Side-chain replacements in a minibinder against SsrA-binding protein

The site on SsrA-binding protein from the Patescibacteria group posed a problem of mixed chemistry. Basic side chains, amides and loop backbone lie among aromatic and aliphatic groups, so a binder has to cover nonpolar surface while compensating the polar groups it takes out of water. All structures and outcomes here are predictions from a structural model, plausible but unverified by experiment.

Target sequence: MRHFNRDSLDYHFIDKLEAGLALTGSDAKSLRTQTVQFANSKVEITNGQPVILNLHIPLYKYSQGQTIDTTRTRNLLLSQKQIAKLISYRHQKYMLIPIAIYLKGKWFKVEIGIGRKMKKYEKREKIRQKESEKGLM

Starting minibinder, 63 residues: MEYTDEEIWDMMKERYYRHQERFYYYLDKDENSEETKEAKKEFDRVPEELLAFQKEMNKKAAQ

Each candidate was built from the best design so far, called the reference, and compared with it. All replacements were in the binder.

The K40M/Q54K candidate was built from the starting design and was predicted to be the stronger binder. The starting design could not be placed reliably on the target, so there were no earlier contacts to compare. In the binder's second helix, M40 now lay against target G25 and K29, and K54 hydrogen-bonded to target Q80. Methionine plausibly suited the neighbourhood of a target lysine better than another positive charge, though either replacement could have supplied the gain. This candidate became the reference.

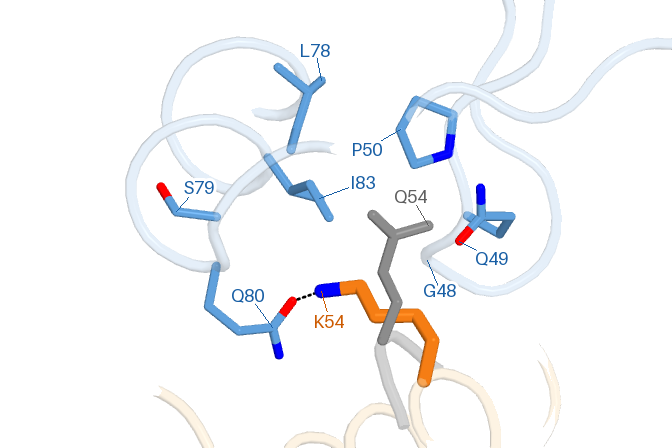
Q54K beside target Q49, L78, S79 and Q80, with the old side chain in gray, the new one in orange and target residues in blue. Here and below, any dashes link polar atoms that lie close in one sampled model; the discussion ignores those that don't recur across predictions.

E6D/L50V was classified as reducing predicted affinity. In the first helix, binder E6 had rested on target Q80 and hydrogen-bonded to its backbone, whereas D6 made no lasting contact. Binder L50 had packed against target L77, which V50 only grazed. Both replacements shortened a side chain while keeping its character, suggesting a loss of reach. Neither was kept.

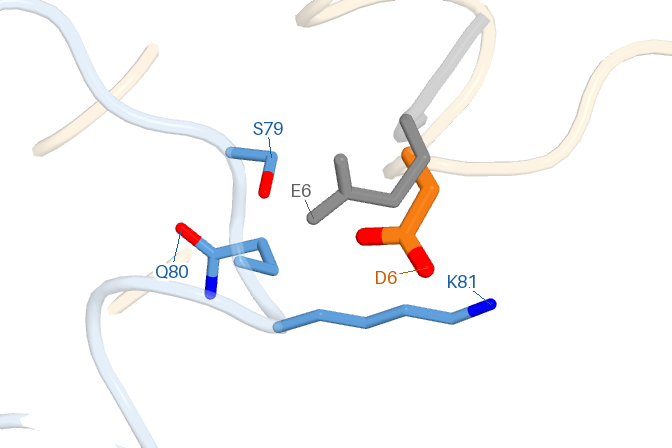
E6D with target S79, Q80 and K81.

For Y17L/Y24F, the computed call was better. Binder Y17 had packed and hydrogen-bonded with target W107 and K109, while L17 lay against target K106 and W107. Binder F24 lost the tyrosine's hydrogen bond to the target A28 backbone but stayed against target A28, R32 and F108. The binder also shifted, bringing its K13 and Y16 onto target W107 and its Q20 into a hydrogen bond with the target K106 backbone. Binder E6 and W9 left target Q80 and L77, respectively. Closer engagement of the loop bearing target W107 may have outweighed those losses, and both replacements were carried forward.

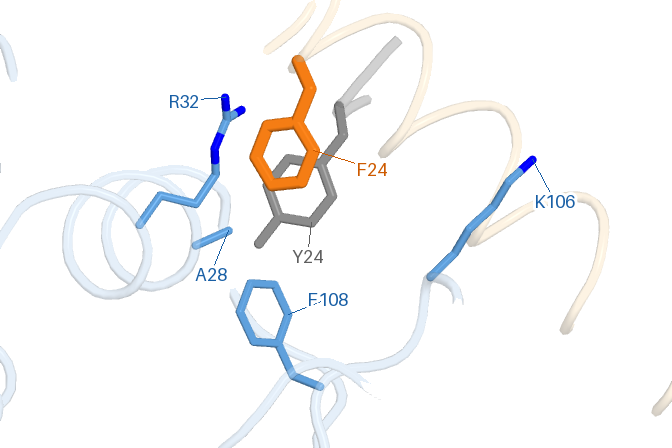
Y24F with target A28, R32, K106 and F108.

The D28E/K55E replacements greatly reduced predicted affinity. Binder D28 had formed a salt bridge with target R32, but E28, despite its identical charge, found no steady partner. Binder E55 scarcely met target Q49, where K55 had packed, and binder E31 lost its hydrogen bond to target Y60. The bridge may have needed the shorter geometry of aspartate, although the charge reversal at position 55 could also have contributed. The reference stood.

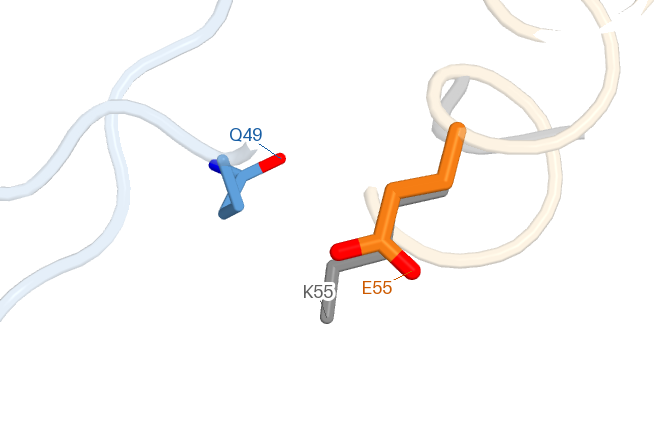
K55E with target Q49.

Built next, E31D/P47A was modelled as the stronger binder. In the binder's loop, D31 gave up the glutamate's hydrogen bond to target Y60 and only brushed target K29 and K61. Binder P47 had packed against target A22 and L23, while A47 hardly reached L23. Farther along, binder K54 gained a hydrogen bond to the target L78 backbone, and binder N58 traded backbone bonds and packing for hydrogen bonds to target Q49 and Q80. The local losses did not explain the gain, but removing proline may have relaxed the second helix. Both replacements entered the reference.

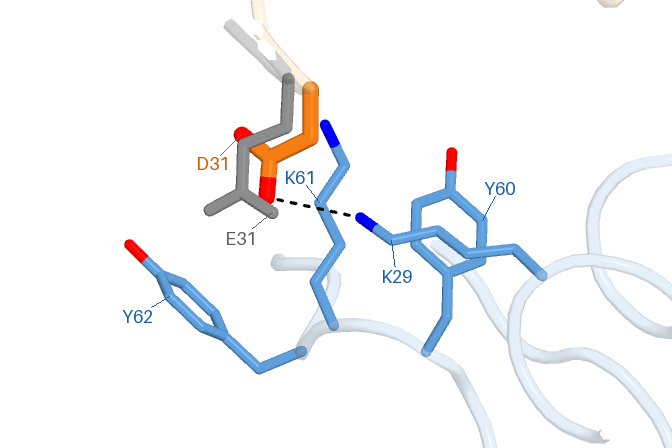
E31D with target K29, Y60, K61 and Y62.

K13G/K59R was classified as enhancing predicted affinity. Binder K13 had leaned on target W107, which G13 only skimmed, and position 59 had no stable target contact before or after. Binder D31 gained a salt bridge with target K61. Removing the lysine may have eased the fit around the target tryptophan, though the contacts offered no clear cause. This became the reference.

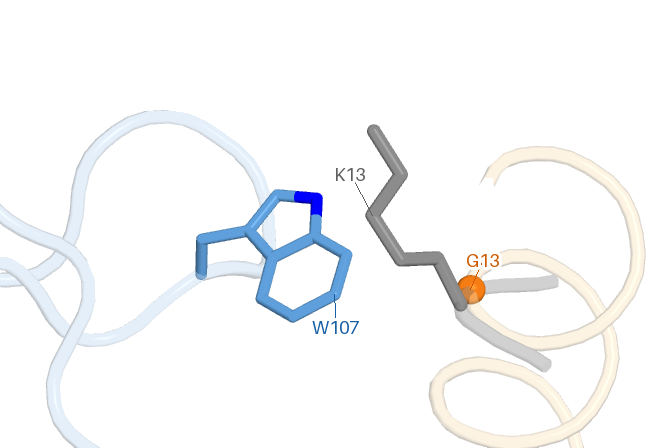
K13G with target W107.

For L51N/K54S, the prediction was no appreciable difference. Binder N51 kept the leucine's packing against target N75 and added hydrogen bonds to that residue and to the target A22 backbone. Binder S54 largely gave up the lysine's contact with target L77 and L78, while binder Y16 picked up target A22 and L23. Gains and losses may have cancelled, and the reference was retained.

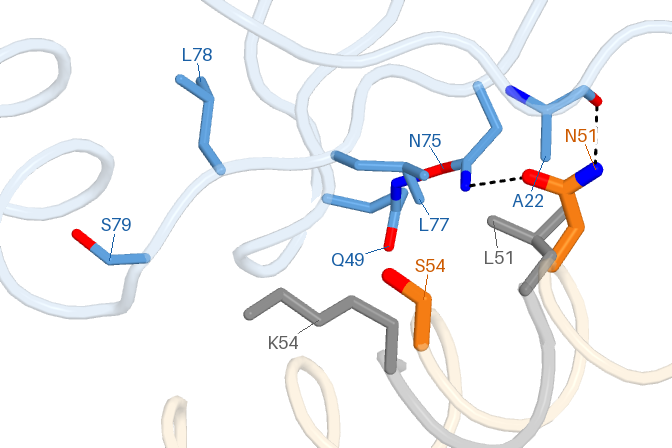
L51N/K54S with target A22, Q49, N75, L77 and L78.

The D44E/A47L replacements sharply lowered modelled affinity. Binder D44 had hydrogen-bonded to the backbone of target G25, and E44 lost that bond. Binder L47 covered target A22, L23 and T24, more than alanine had. In the first helix, however, Q20, F24 and D28 lost their respective contacts with target K106, F108 and R32. Extra bulk on the second helix may have levered the first out of place. The pair was dropped.

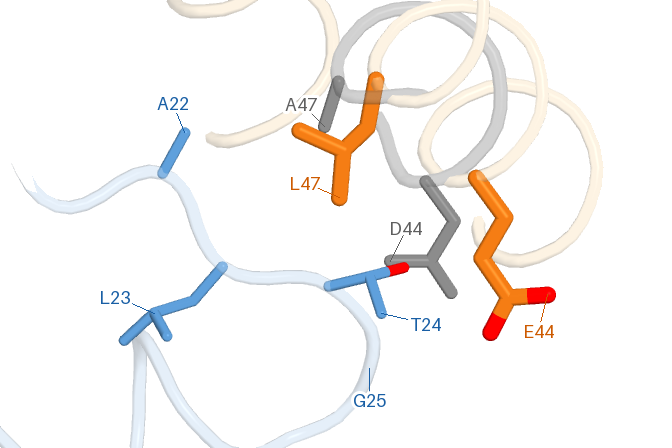
D44E/A47L with target A22, L23, T24 and G25.

The L17W/D28K candidate, made from the same reference, was predicted to be much the weaker binder. Binder W17 touched target K106 but lost the leucine's contact with target W107. Binder K28 forfeited the salt bridge to target R32, presenting a like charge instead. Binder F24 also left target F108, and the bridge from binder D31 to target K61 broke. This again pointed to aspartate at position 28 without isolating its effect. Neither replacement was kept.

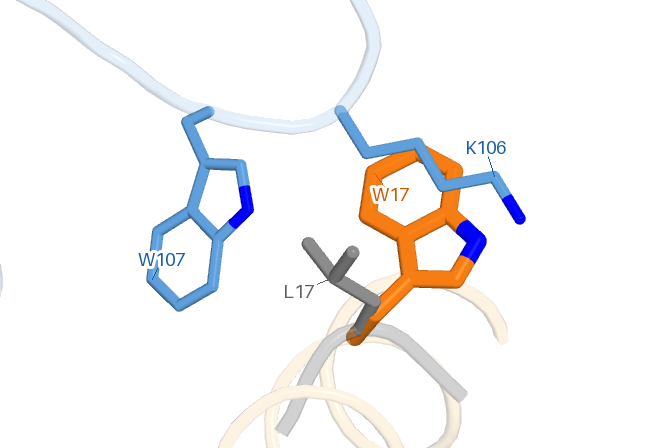
L17W with target K106 and W107.

G13V/L17V was classed as strongly affinity-reducing in the model. Binder V13 packed against target W107, which glycine had hardly met, while binder V17 lost that tryptophan and kept only target K106. Contact from position 13 apparently could not stand in for contact from position 17, and two beta-branched residues may also have strained the helix. The reference was unchanged.

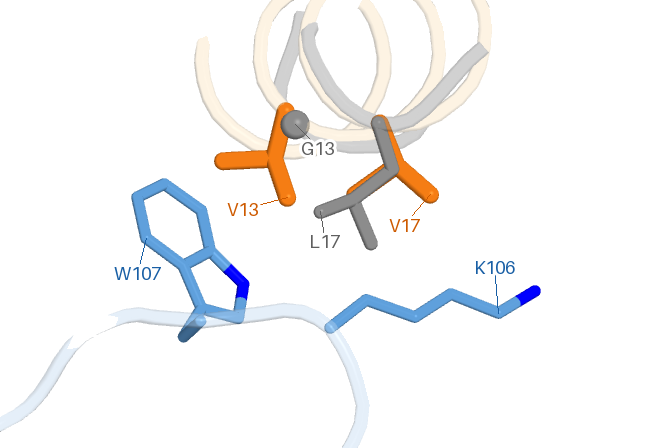
G13V/L17V with target K106 and W107.

For F23H/K55E, the computed call was far worse. Binder F23 had covered target G25 and K29, but the smaller, more polar H23 reached only G25. Binder E55 kept the lysine's packing against target Q49 and added a hydrogen bond from its own backbone, and binder Y16 and L51 gained contact with target A22. These changes poorly explained so large a drop. Reduced nonpolar burial or an unfavorable glutamate could have been responsible, and the pair was discarded.

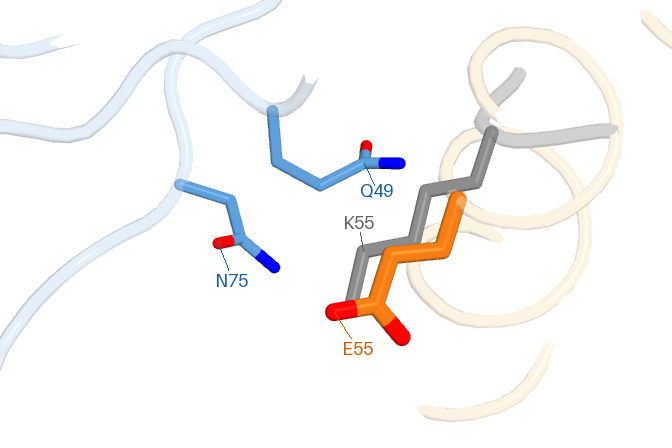
K55E with target Q49 and N75.

The G13W/A62T replacements greatly weakened predicted binding. Unlike glycine, binder W13 packed against target L77 and W107, but binder Y16 and L50 both lost their hold on W107. Binder position 62 merely exchanged a glancing contact with target Q80 for one with target G48. As with valine, a side chain at position 13 may have competed with other partners of the target tryptophan. The reference stood.

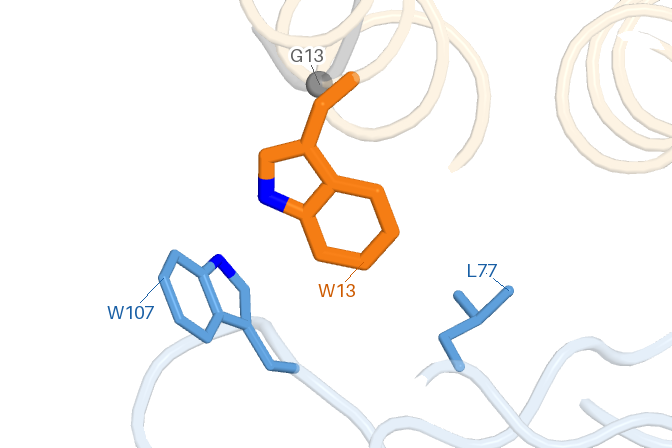
G13W with target L77 and W107.

W9F/A47T was built from that reference and was expected to be the stronger binder. Binder F9 lay against target L77, as W9 had in the reference. Where alanine had made little contact, binder T47 packed against target A22 and L23 and hydrogen-bonded to the L23 backbone. Binder Y16 gained a bond to the same backbone and joined binder L51 on target A22, while some packing against target Y60, N75 and W107 was lost. A compact hydroxyl-bearing residue seemed well matched to this target loop, though F9 may have shared the credit. Both were carried forward.

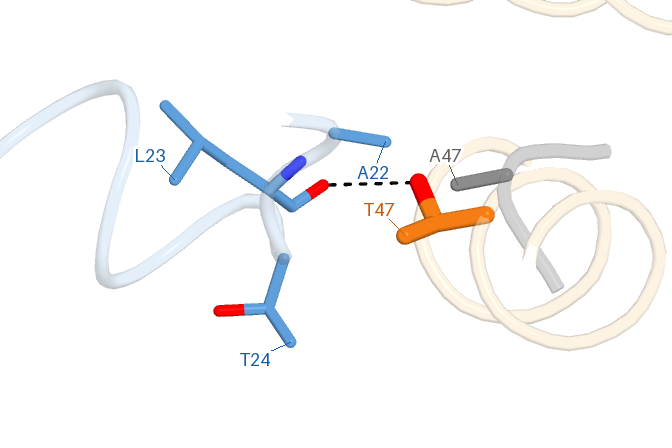
A47T with target A22, L23 and T24.

F23E/M40Q was classified as severely reducing predicted affinity. Binder F23 had covered target G25, and binder M40 had covered target G25 and S26. E23 hydrogen-bonded to the target G25 backbone instead, and Q40 made no persistent contact. The binder shifted, gaining some contacts but pulling its F9 from target L77, Y16 from target A22 and Q20 from target K106. Polar groups appeared to be poor substitutes for nonpolar cover on this target helix. The pair was rejected.

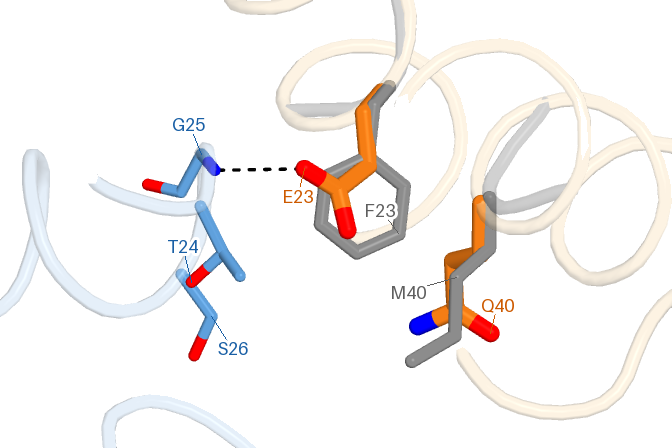
F23E/M40Q with target T24, G25 and S26, the old binder superimposed on the new placement.

For F24Y/M40V, the modelled call was about the same. Binder Y24 restored the hydrogen bond to the target A28 backbone and preserved the ring's packing. Binder V40 only grazed target G25 and K29, giving up the methionine's cover of target G25 and S26. New contacts, including binder F23 against target A28, may have compensated for the shorter side chain. The reference was retained.

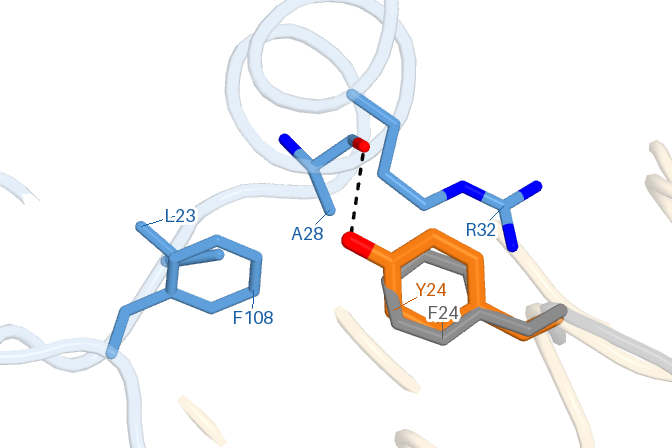
F24Y with target L23, A28, R32 and F108.

The F24W/K54L replacements were roughly neutral for predicted affinity. Binder W24 kept target A28, R32 and F108 and also reached target K29. Binder L54 lost the lysine's hydrogen bond to the target L78 backbone, stayed against target L77 and added target Q49. Both positions seemed tolerant, unless opposing effects cancelled. Neither replacement was adopted.

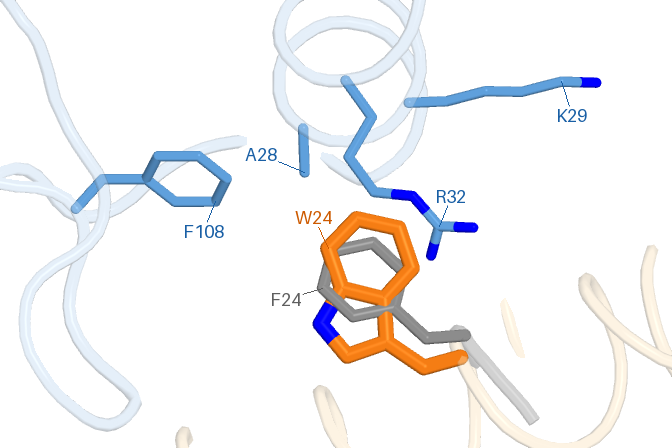
F24W with target A28, K29, R32 and F108.

The L27Q/D31S candidate was predicted to bind more weakly than the reference. Binder Q27 lay against target K29, as leucine had, and added a hydrogen bond to target R32. Binder S31 lost the aspartate's hydrogen bond to target Y60 and only brushed target K29. The new bond perhaps failed to repay that loss and the removal of a negative charge near target lysines. The pair was not kept.

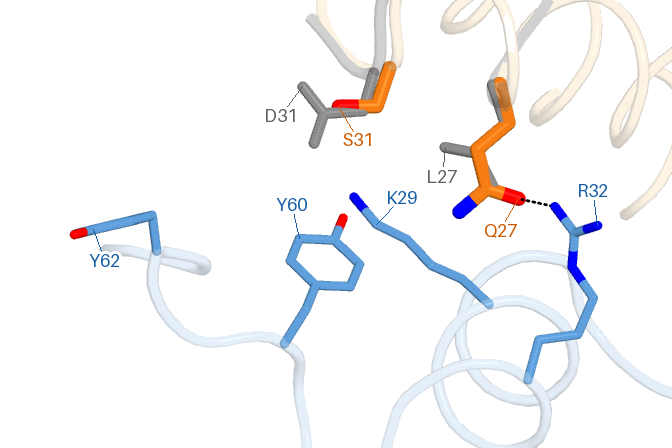
L27Q/D31S with target K29, R32, Y60 and Y62.

The best design overall was the reference established by W9F/A47T, which differed from the start by W9F/K13G/Y17L/Y24F/E31D/K40M/P47T/Q54K/K59R. It was predicted to be a far better binder than the starting design, with a confidently modelled interface.

Final sequence: MEYTDEEIFDMMGERYLRHQERFFYYLDKDDNSEETKEAMKEFDRVTEELLAFKKEMNRKAAQ

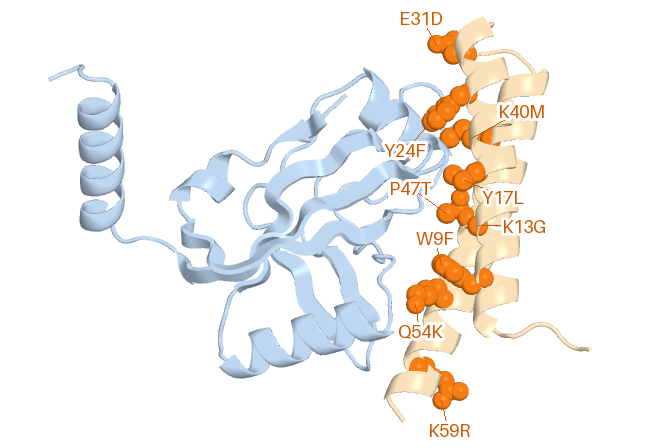
The final complex, with the target in pale blue, the binder in pale orange and side chains that differ from the start as orange spheres.

On the binder's first helix, the predictions favored Y16 and L17 against target W107, with glycine leaving room at position 13. Binder Q20 and E21, never varied, engaged target K106 through a hydrogen bond and a salt bridge. An aromatic ring at position 24 suited target A28, R32 and F108, and phenylalanine was sufficient. Nonpolar residues at binder positions 23, 27 and 40 were favored over target G25, S26 and K29, as were aspartates at 28 and 31 facing target R32 and Y60.

Along the second helix, the favored design met the backbone of target G25 and L23 with the short polar side chains of D44 and T47. Binder F43 and L51 packed alongside, N58 bonded to target Q49 and Q80, and position 54 appeared more permissive. Because replacements came in pairs, individual preferences remained inferences. Within that limit, the predictions argued against bulk at binder position 13, valine or tryptophan at 17, polar residues at 23 and 40, longer acids at 28 and 44, lysine at 28, proline or leucine at 47, and glutamate at 55.